Single edits to a minibinder against a bacterial Fe-S metabolism associated domain-containing protein

Target sequence: MVLPEKLQALIEELSLTDEDTRAEILIELADEFEPVTADIATTPYPEENRVPGCESEVFMFARARGDGSYDFHYAIENPQGISAMAMASIIQQTLSGLPADEIKSIPVDIAYQIFGRTLSMGKGQGLMGMVSMLKSVVG

Starting binder: SEEEREKELISEFNKLLREKVREYRAGNLRKAAELLEKIKEVFPKIEPKNQEFLLQAFIRLMRGAMR

Predicted complex (target, then binder):
Amino acid sequence: MVLPEKLQALIEELSLTDEDTRAEILIELADEFEPVTADIATTPYPEENRVPGCESEVFMFARARGDGSYDFHYAIENPQGISAMAMASIIQQTLSGLPADEIKSIPVDIAYQIFGRTLSMGKGQGLMGMVSMLKSVVG
Amino acid sequence: SEEEREKELISEFNKLLREKVREYRAGNLRKAAELLEKIKEVFPKIEPKNQEFLLQAFIRLMRGAMR
């Protein structure tokens, strides 16, 4: 399977870390999360933008650039830990500016490669939902 | 085996990196510098492809600690 270059590089980096180091990297990635700005979306966020299945209240706003590539913006309300913010940050950093066909090729279970197989069922389902919605809204 | 030795080196790198970050955050800069010297002993023994990604992990965590 061929992943987008930046995402593949992150997967390789994480594959060389133990569980404790991975957790620290994911906390750092969550700290890098940039929430949506008011020119894109304001409260109350539309229900059609909500990512289903997330324990946090996650809203996604995809924007096509006109050349077939995409930018992704997220609002995360009442976060339940750092995982949704880390995943949103990863999507923003590794998938921005990519065409729809590269984004659609990403397997939804990539969440387990990023967060590890100890991910709870509830968080795993929500994170896979973030990837699934991403793939469904592009081209 | 060579693969098992590689895994042991990577494991040691991970441990030393976490220790260095912890000591740096605690303000123990002399100890953090000592841990860096240990990292510099392990790192060249790791395969160059894996070095590339482990360097990114090092940069990511040290950037966070310096913030």

Every structure and outcome here reflects how a prediction model saw the interface, and none was measured in a laboratory.

1. R63N gave a predicted gain over the starting design. Arg63, late in the binder's third helix, had formed a salt bridge with target Glu32, whereas the shorter, neutral asparagine made no persistent contact with the target. The bridge was evidently dispensable, although the contacts do not show why losing it helped. The variant became the incumbent, the best design so far and the base for further edits.

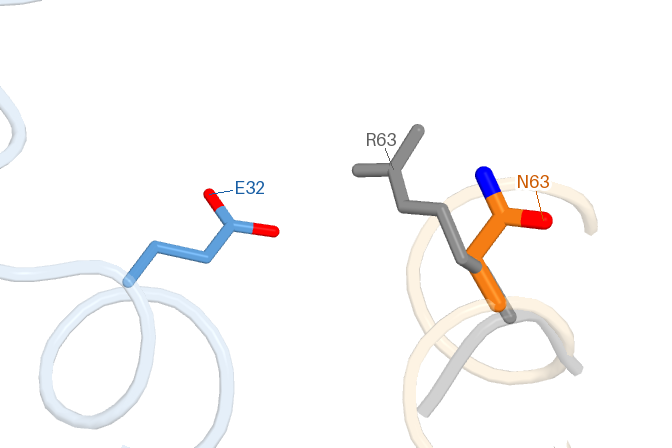
R63N beside target Glu32, with the old side chain in gray, the new one in orange and target residues in blue. Dashes in these pictures mark polar contacts in a single prediction; the discussion ignores those that don't recur across predictions.

2. With F53A, computed binding went down. The ring of Phe53, in the third helix, had lain across Ala9, Glu12, Glu13 and Leu16 on one target helix. Alanine reached only Leu16, and the backbone hydrogen bond from binder Ala57 to target Glu13 also disappeared. A methyl group probably covered too little of this surface to hold the two helices firmly together. Phe53 stayed.

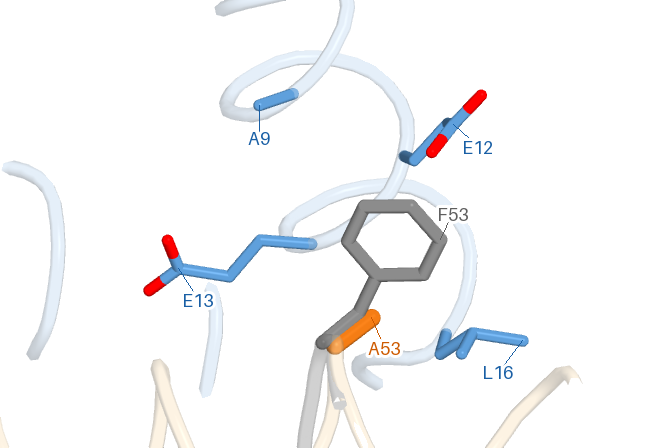
F53A with target Ala9, Glu12, Glu13 and Leu16.

3. L61I produced a large predicted loss and was dropped. Isoleucine at this third-helix position touched target Glu24 and Ile25, just as leucine had, and binder Gln56 and Arg60 even gained packing against target Glu13. The losses lay in the binder's first helix, where Asn14 gave up its hydrogen bonds to target Thr21 and the backbone of Asp18, and Arg18 its bond to Thr21. Isoleucine branches closer to the main chain than leucine, and that shape may have shifted the binder enough to disturb these bonds.

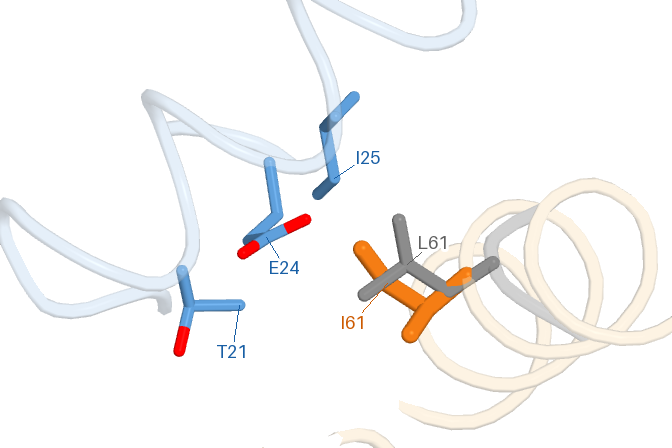
L61I with target Thr21, Glu24 and Ile25.

4. F58I underperformed the incumbent in silico by a wide margin. Neither side chain at this third-helix position held a stable contact with the target. Even so, binder Asn14 lost its hydrogen bond to the backbone of target Asp18, and binder Arg60 gained packing on target Glu13 while leaving Ile25 and Leu29. Phe58 may support the binder's own helical packing, and through it the placement of the residues that face the target. It was retained.

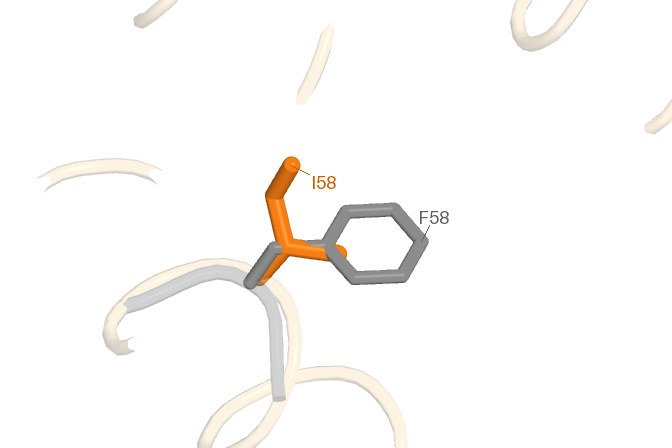
F58I, with no target residue near enough to draw.

5. E52P was computed to be favorable. Position 52, near the start of the third helix, had no lasting target contact as either glutamate or proline. Elsewhere, binder Gln56 came to rest against target Glu13, and binder Arg60 lost touch with Leu29. Proline is often well accommodated in the first turn of a helix and may have stiffened this one, and the edit also removed a negative charge from a binder facing an acidic surface. Either could have contributed. The new incumbent carried R63N and E52P.

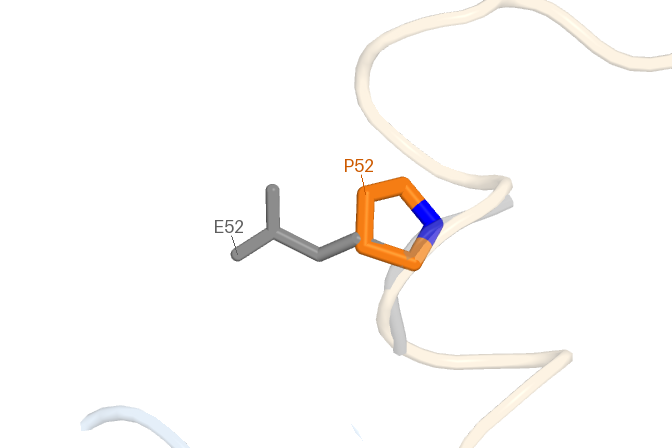
E52P, where no target residue lies close enough to be shown.

6. K49E brought a predicted loss, so Lys49 remained. This residue, at the beginning of the third helix, did not engage the target consistently before or after the edit, and the contacts offer no explanation. One possibility is that swapping a positive charge for a negative one weakened longer-range attraction to the target's many carboxylates.

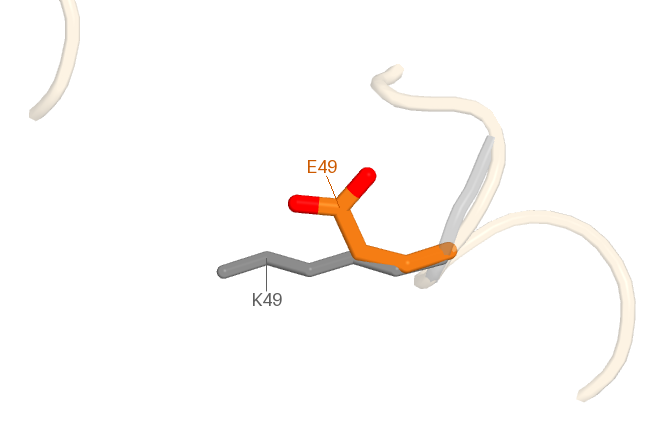
K49E, with no target residues in drawing range.

7. Computed binding fell sharply with R60D. Arg60, in the third helix, had made a salt bridge to target Glu13 while packing against Ile25, thereby linking two target helices. With aspartate, the model could no longer place the binder with confidence, so there were no reliable new contacts to examine. A short acidic side chain presumably lacked both the reach to cover Ile25 and the charge to pair with Glu13. The edit was discarded.

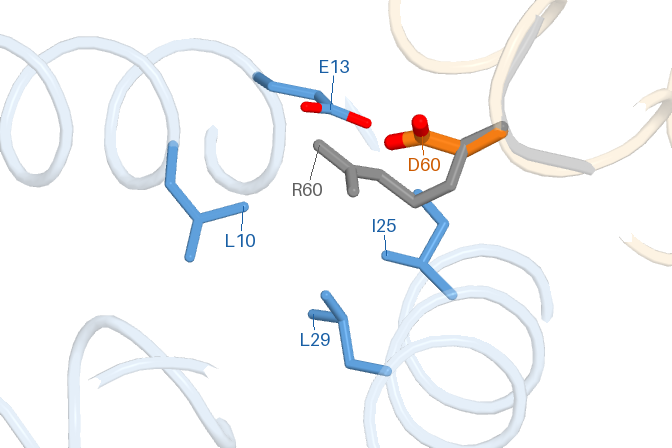
R60D laid onto the earlier design's pose, with target Leu10, Glu13, Ile25 and Leu29.

8. R67E was computed to be unfavorable and was not kept. Arg67, the binder's last residue, lay just beyond the third helix and had formed a salt bridge with target Glu28. Glutamate found no regular partner. The edit removed an ion pair and put a like charge near target Glu28, Asp31 and Glu32, which plausibly accounts for the decline.

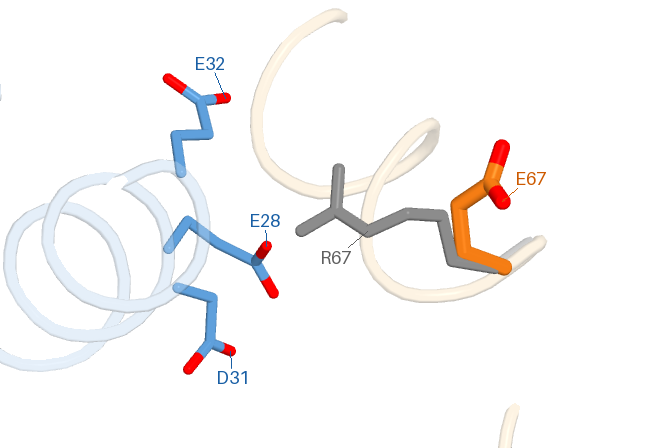
R67E with target Glu28, Asp31 and Glu32.

9. A57S underperformed in silico. Ala57, in the middle of the third helix, had packed against target Glu13 and hydrogen-bonded to it through the backbone. Serine kept the backbone bond and added a side-chain bond to the same glutamate, but the packing was gone. Binder Asn14 also lost its packing against target Thr17 and Asp18 and its bond to the Asp18 backbone. The extra hydrogen bond seems to have cost a better fit across the wider interface, and alanine stayed.

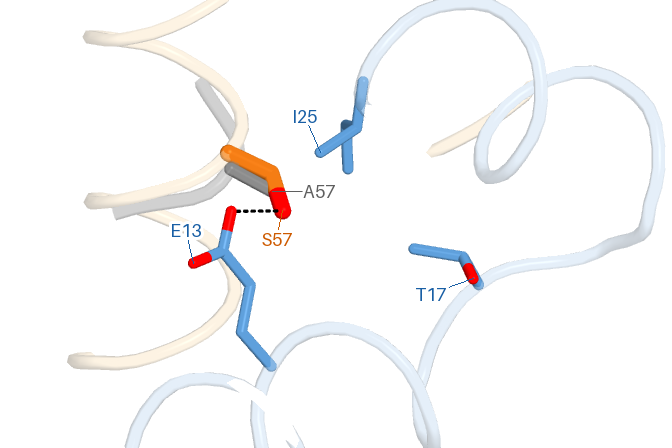
A57S with target Glu13, Thr17 and Ile25.

10. F53Y left computed binding essentially unchanged. Tyrosine covered the same target residues as phenylalanine, namely Ala9, Glu12, Glu13 and Leu16, and its hydroxyl added no new interaction. Taken with the alanine variant, this suggested that the broad ring was the useful feature. With no advantage to the edit, the incumbent kept Phe53.

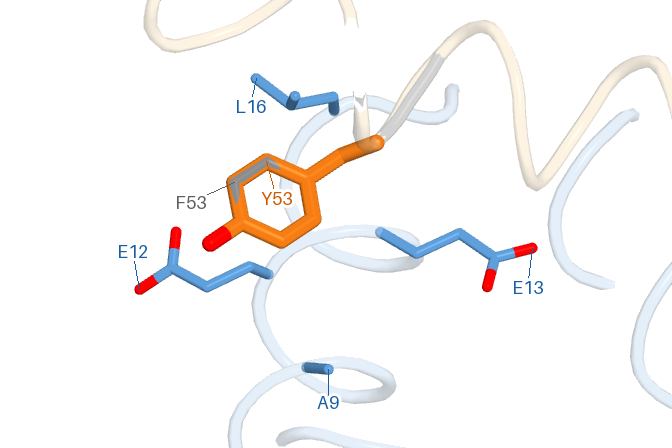
F53Y with target Ala9, Glu12, Glu13 and Leu16.

11. R60N led to a large predicted loss. The arginine's salt bridge to target Glu13 and its packing on Ile25 gave way to a complex whose arrangement was uncertain. Because asparagine is neutral, repulsion alone was unlikely to explain the earlier aspartate result. Both replacements were short and lacked a positive charge, so these variants could not separate the value of length from that of charge. Arg60 remained.

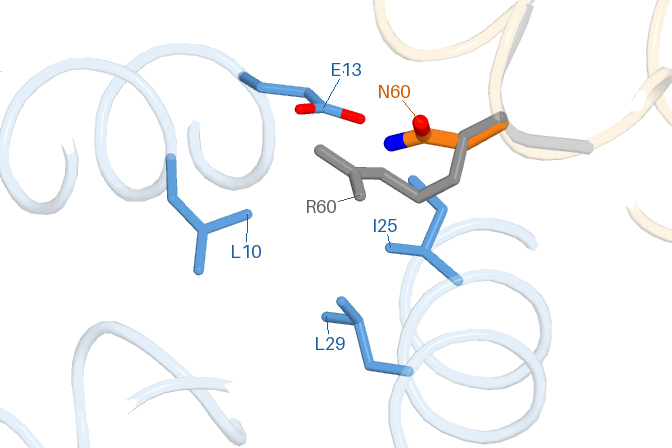
R60N superimposed on the earlier design's pose, with target Leu10, Glu13, Ile25 and Leu29.

12. R18E was computed to be strongly unfavorable and was set aside. Binder Arg18, in the first helix, had formed a salt bridge with target Asp18, hydrogen-bonded to Thr21 and packed along Asp20, Thr21 and Glu24. The glutamate variant yielded no dependable binding geometry. A carboxylate placed among three acidic target residues would probably be repelled, and would be a poor substitute for the arginine's packing.

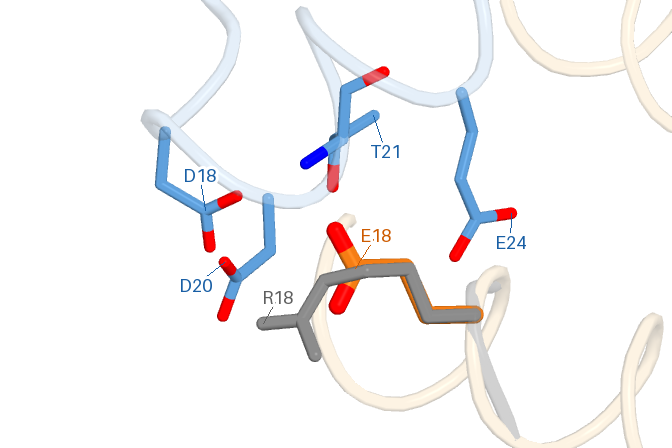
R18E placed on the earlier design's pose, with target Asp18, Asp20, Thr21 and Glu24.

13. With R18A, computed binding went down steeply. Alanine preserved none of the arginine's contacts with target Asp18, Asp20, Thr21 and Glu24, and the binder was modelled in a different pose. No negative charge had been introduced, so the likely cause was the loss of a long side chain that helped seat the first helix. The incumbent was unchanged.

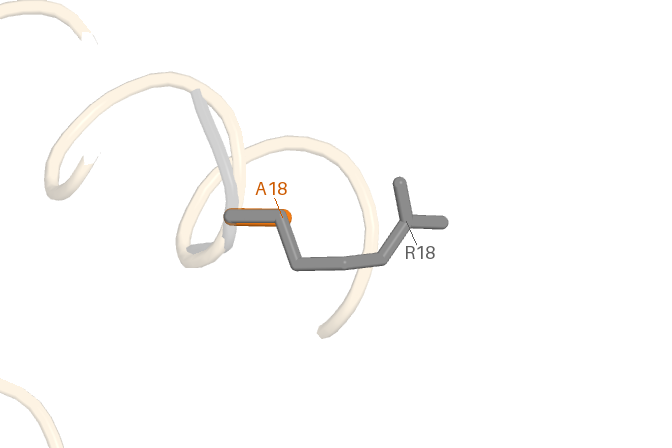
R18A with the old binder laid onto the new pose, and no target residue near enough to draw.

14. L54F badly underperformed the incumbent in silico. Leu54, in the third helix, had packed against target Leu16, which was also surrounded by binder Ile10, Asn50 and Phe53. With phenylalanine, the prediction did not settle on a trustworthy pose. The ring was hydrophobic too, but its larger, flatter shape may not have fitted this cluster. Leucine was kept.

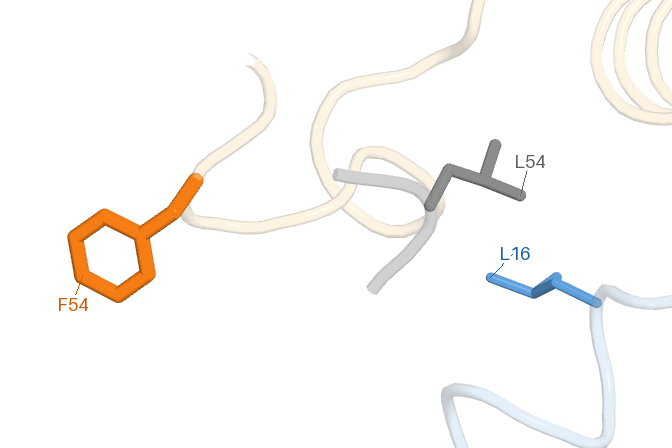
L54F overlaid on the earlier design's pose, with target Leu16.

15. K31E outperformed the incumbent in silico. Position 31 lay in the binder's second helix, and neither lysine nor glutamate made a sustained target contact, so the contacts leave the gain unexplained. An effect on the binder's own fold is conceivable, since an acidic residue near the start of a helix can stabilize it. Added negative charge was clearly not penalized everywhere on the binder. K31E joined R63N and E52P in the incumbent.

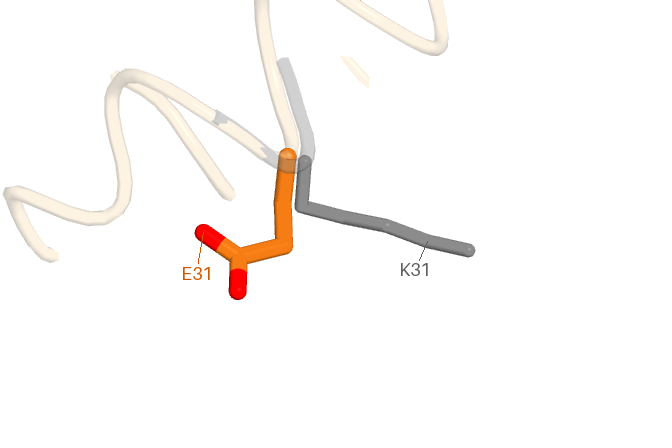
K31E, too far from the target for any of its residues to be drawn.

16. L54R caused a large predicted loss and was not carried forward. Where leucine had rested against target Leu16, arginine left the binder's placement unresolved. Although the target site was acidic overall, this spot was nonpolar, and a long, charged side chain probably matched it in neither shape nor chemistry.

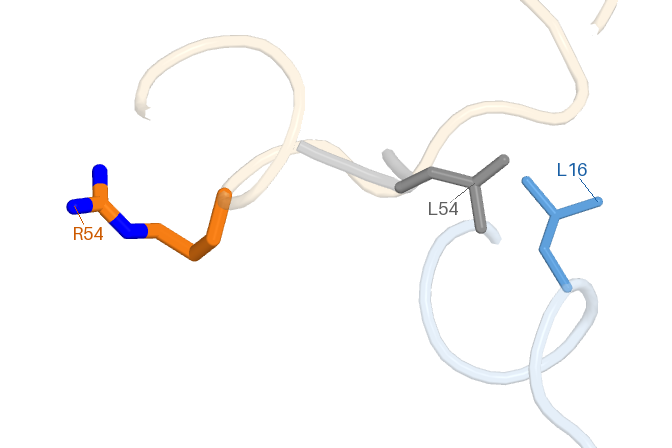
L54R set onto the earlier design's pose, with target Leu16.

17. R18M was about level with the incumbent in silico. Methionine gave up the salt bridge to target Asp18 and the hydrogen bond to Thr21, but still packed along Asp20, Thr21 and Glu24. Meanwhile, binder Arg25 gained a salt bridge with target Glu24. Set beside the alanine and glutamate variants, this suggested that a long, nonacidic side chain mattered more than positive charge itself, though the new bridge may have compensated in part. The incumbent retained Arg18.

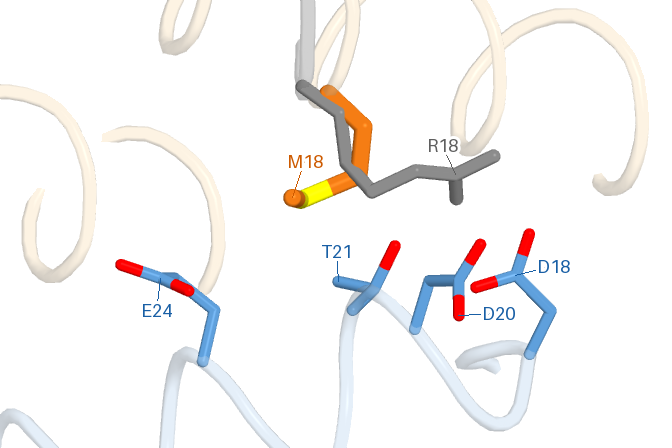
R18M with target Asp18, Asp20, Thr21 and Glu24.

18. L54M was computed to be highly unfavorable. Methionine only grazed target Leu16, against which leucine had packed, and binder Asn14 lost its packing on target Thr17 and Asp18 along with its bond to the Asp18 backbone. Even a hydrophobic residue of similar size did not substitute. Together with the phenylalanine and arginine variants, this pointed to a need for leucine's particular branched shape, and Leu54 stayed.

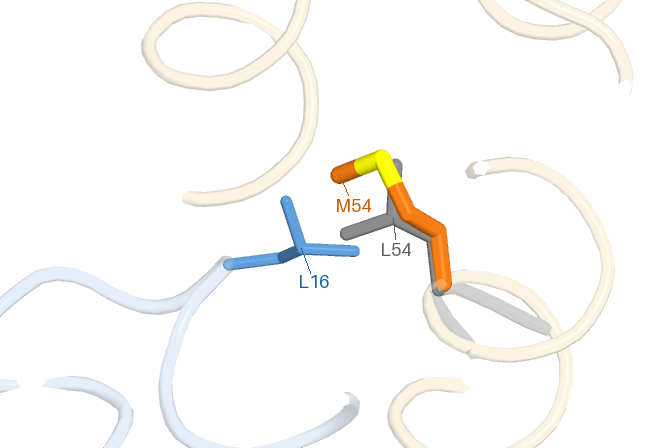
L54M with target Leu16.

19. N50H made no appreciable difference to computed binding. Histidine, near the start of the third helix, packed against target Leu16 as asparagine had. This edge of the cluster apparently had room for either polar side chain, and the edit was not adopted.

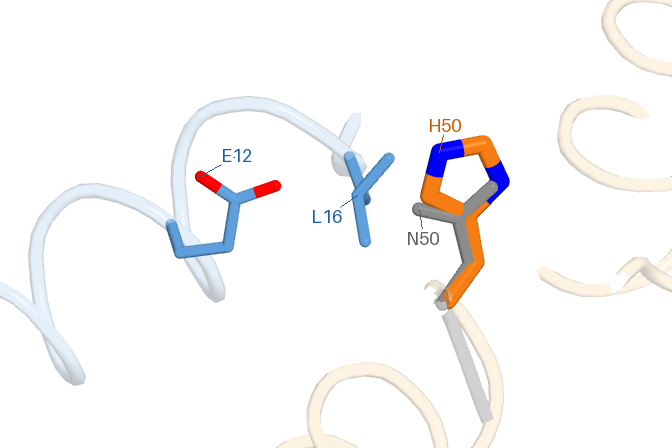
N50H with target Glu12 and Leu16.

The best design overall carried K31E, E52P and R63N. It far outperformed the starting design in silico, and its interface was predicted with confidence, although none of the three new side chains held a steady contact with the target.

Final binder: SEEEREKELISEFNKLLREKVREYRAGNLREAAELLEKIKEVFPKIEPKNQPFLLQAFIRLMNGAMR

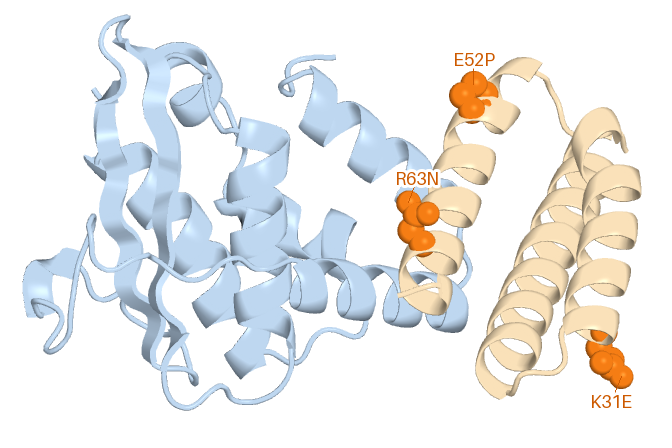
The final complex, with the target in pale blue, the binder in pale orange and the side chains that differ from the start as orange spheres.

For this target, the predictions favor a binder whose first and third helices enclose target Leu16 and complement the acidic surface around it. Binder Ile10, Asn50, Phe53 and Leu54 formed that enclosure. Position 54 favored leucine over every replacement tried, position 53 accepted either phenylalanine or tyrosine, and position 50 either asparagine or histidine. Against target Glu13, the models preferred a small nonpolar alanine at 57 and a long, positive arginine at 60, which also reached target Ile25 and Leu29. Leucine suited position 61, against target Glu24 and Ile25, with phenylalanine at 58 as a likely internal support.

In the first helix, binder Asn14 was never edited, but its hydrogen bonds to target Thr21 and the Asp18 backbone look worth preserving, as one or both vanished in several variants with lower computed binding. Position 18 favored a long side chain, arginine or methionine, along target Asp20, Thr21 and Glu24. At the periphery, binder Arg25 and Arg67 both paired with target Glu28, while the bridge from position 63 to Glu32 was expendable. The predictions argue against acidic residues at 18, 49, 60 and 67, against short side chains at 18, 53 and 60, and against assuming that conservative swaps at 54, 57, 58 or 61 are harmless.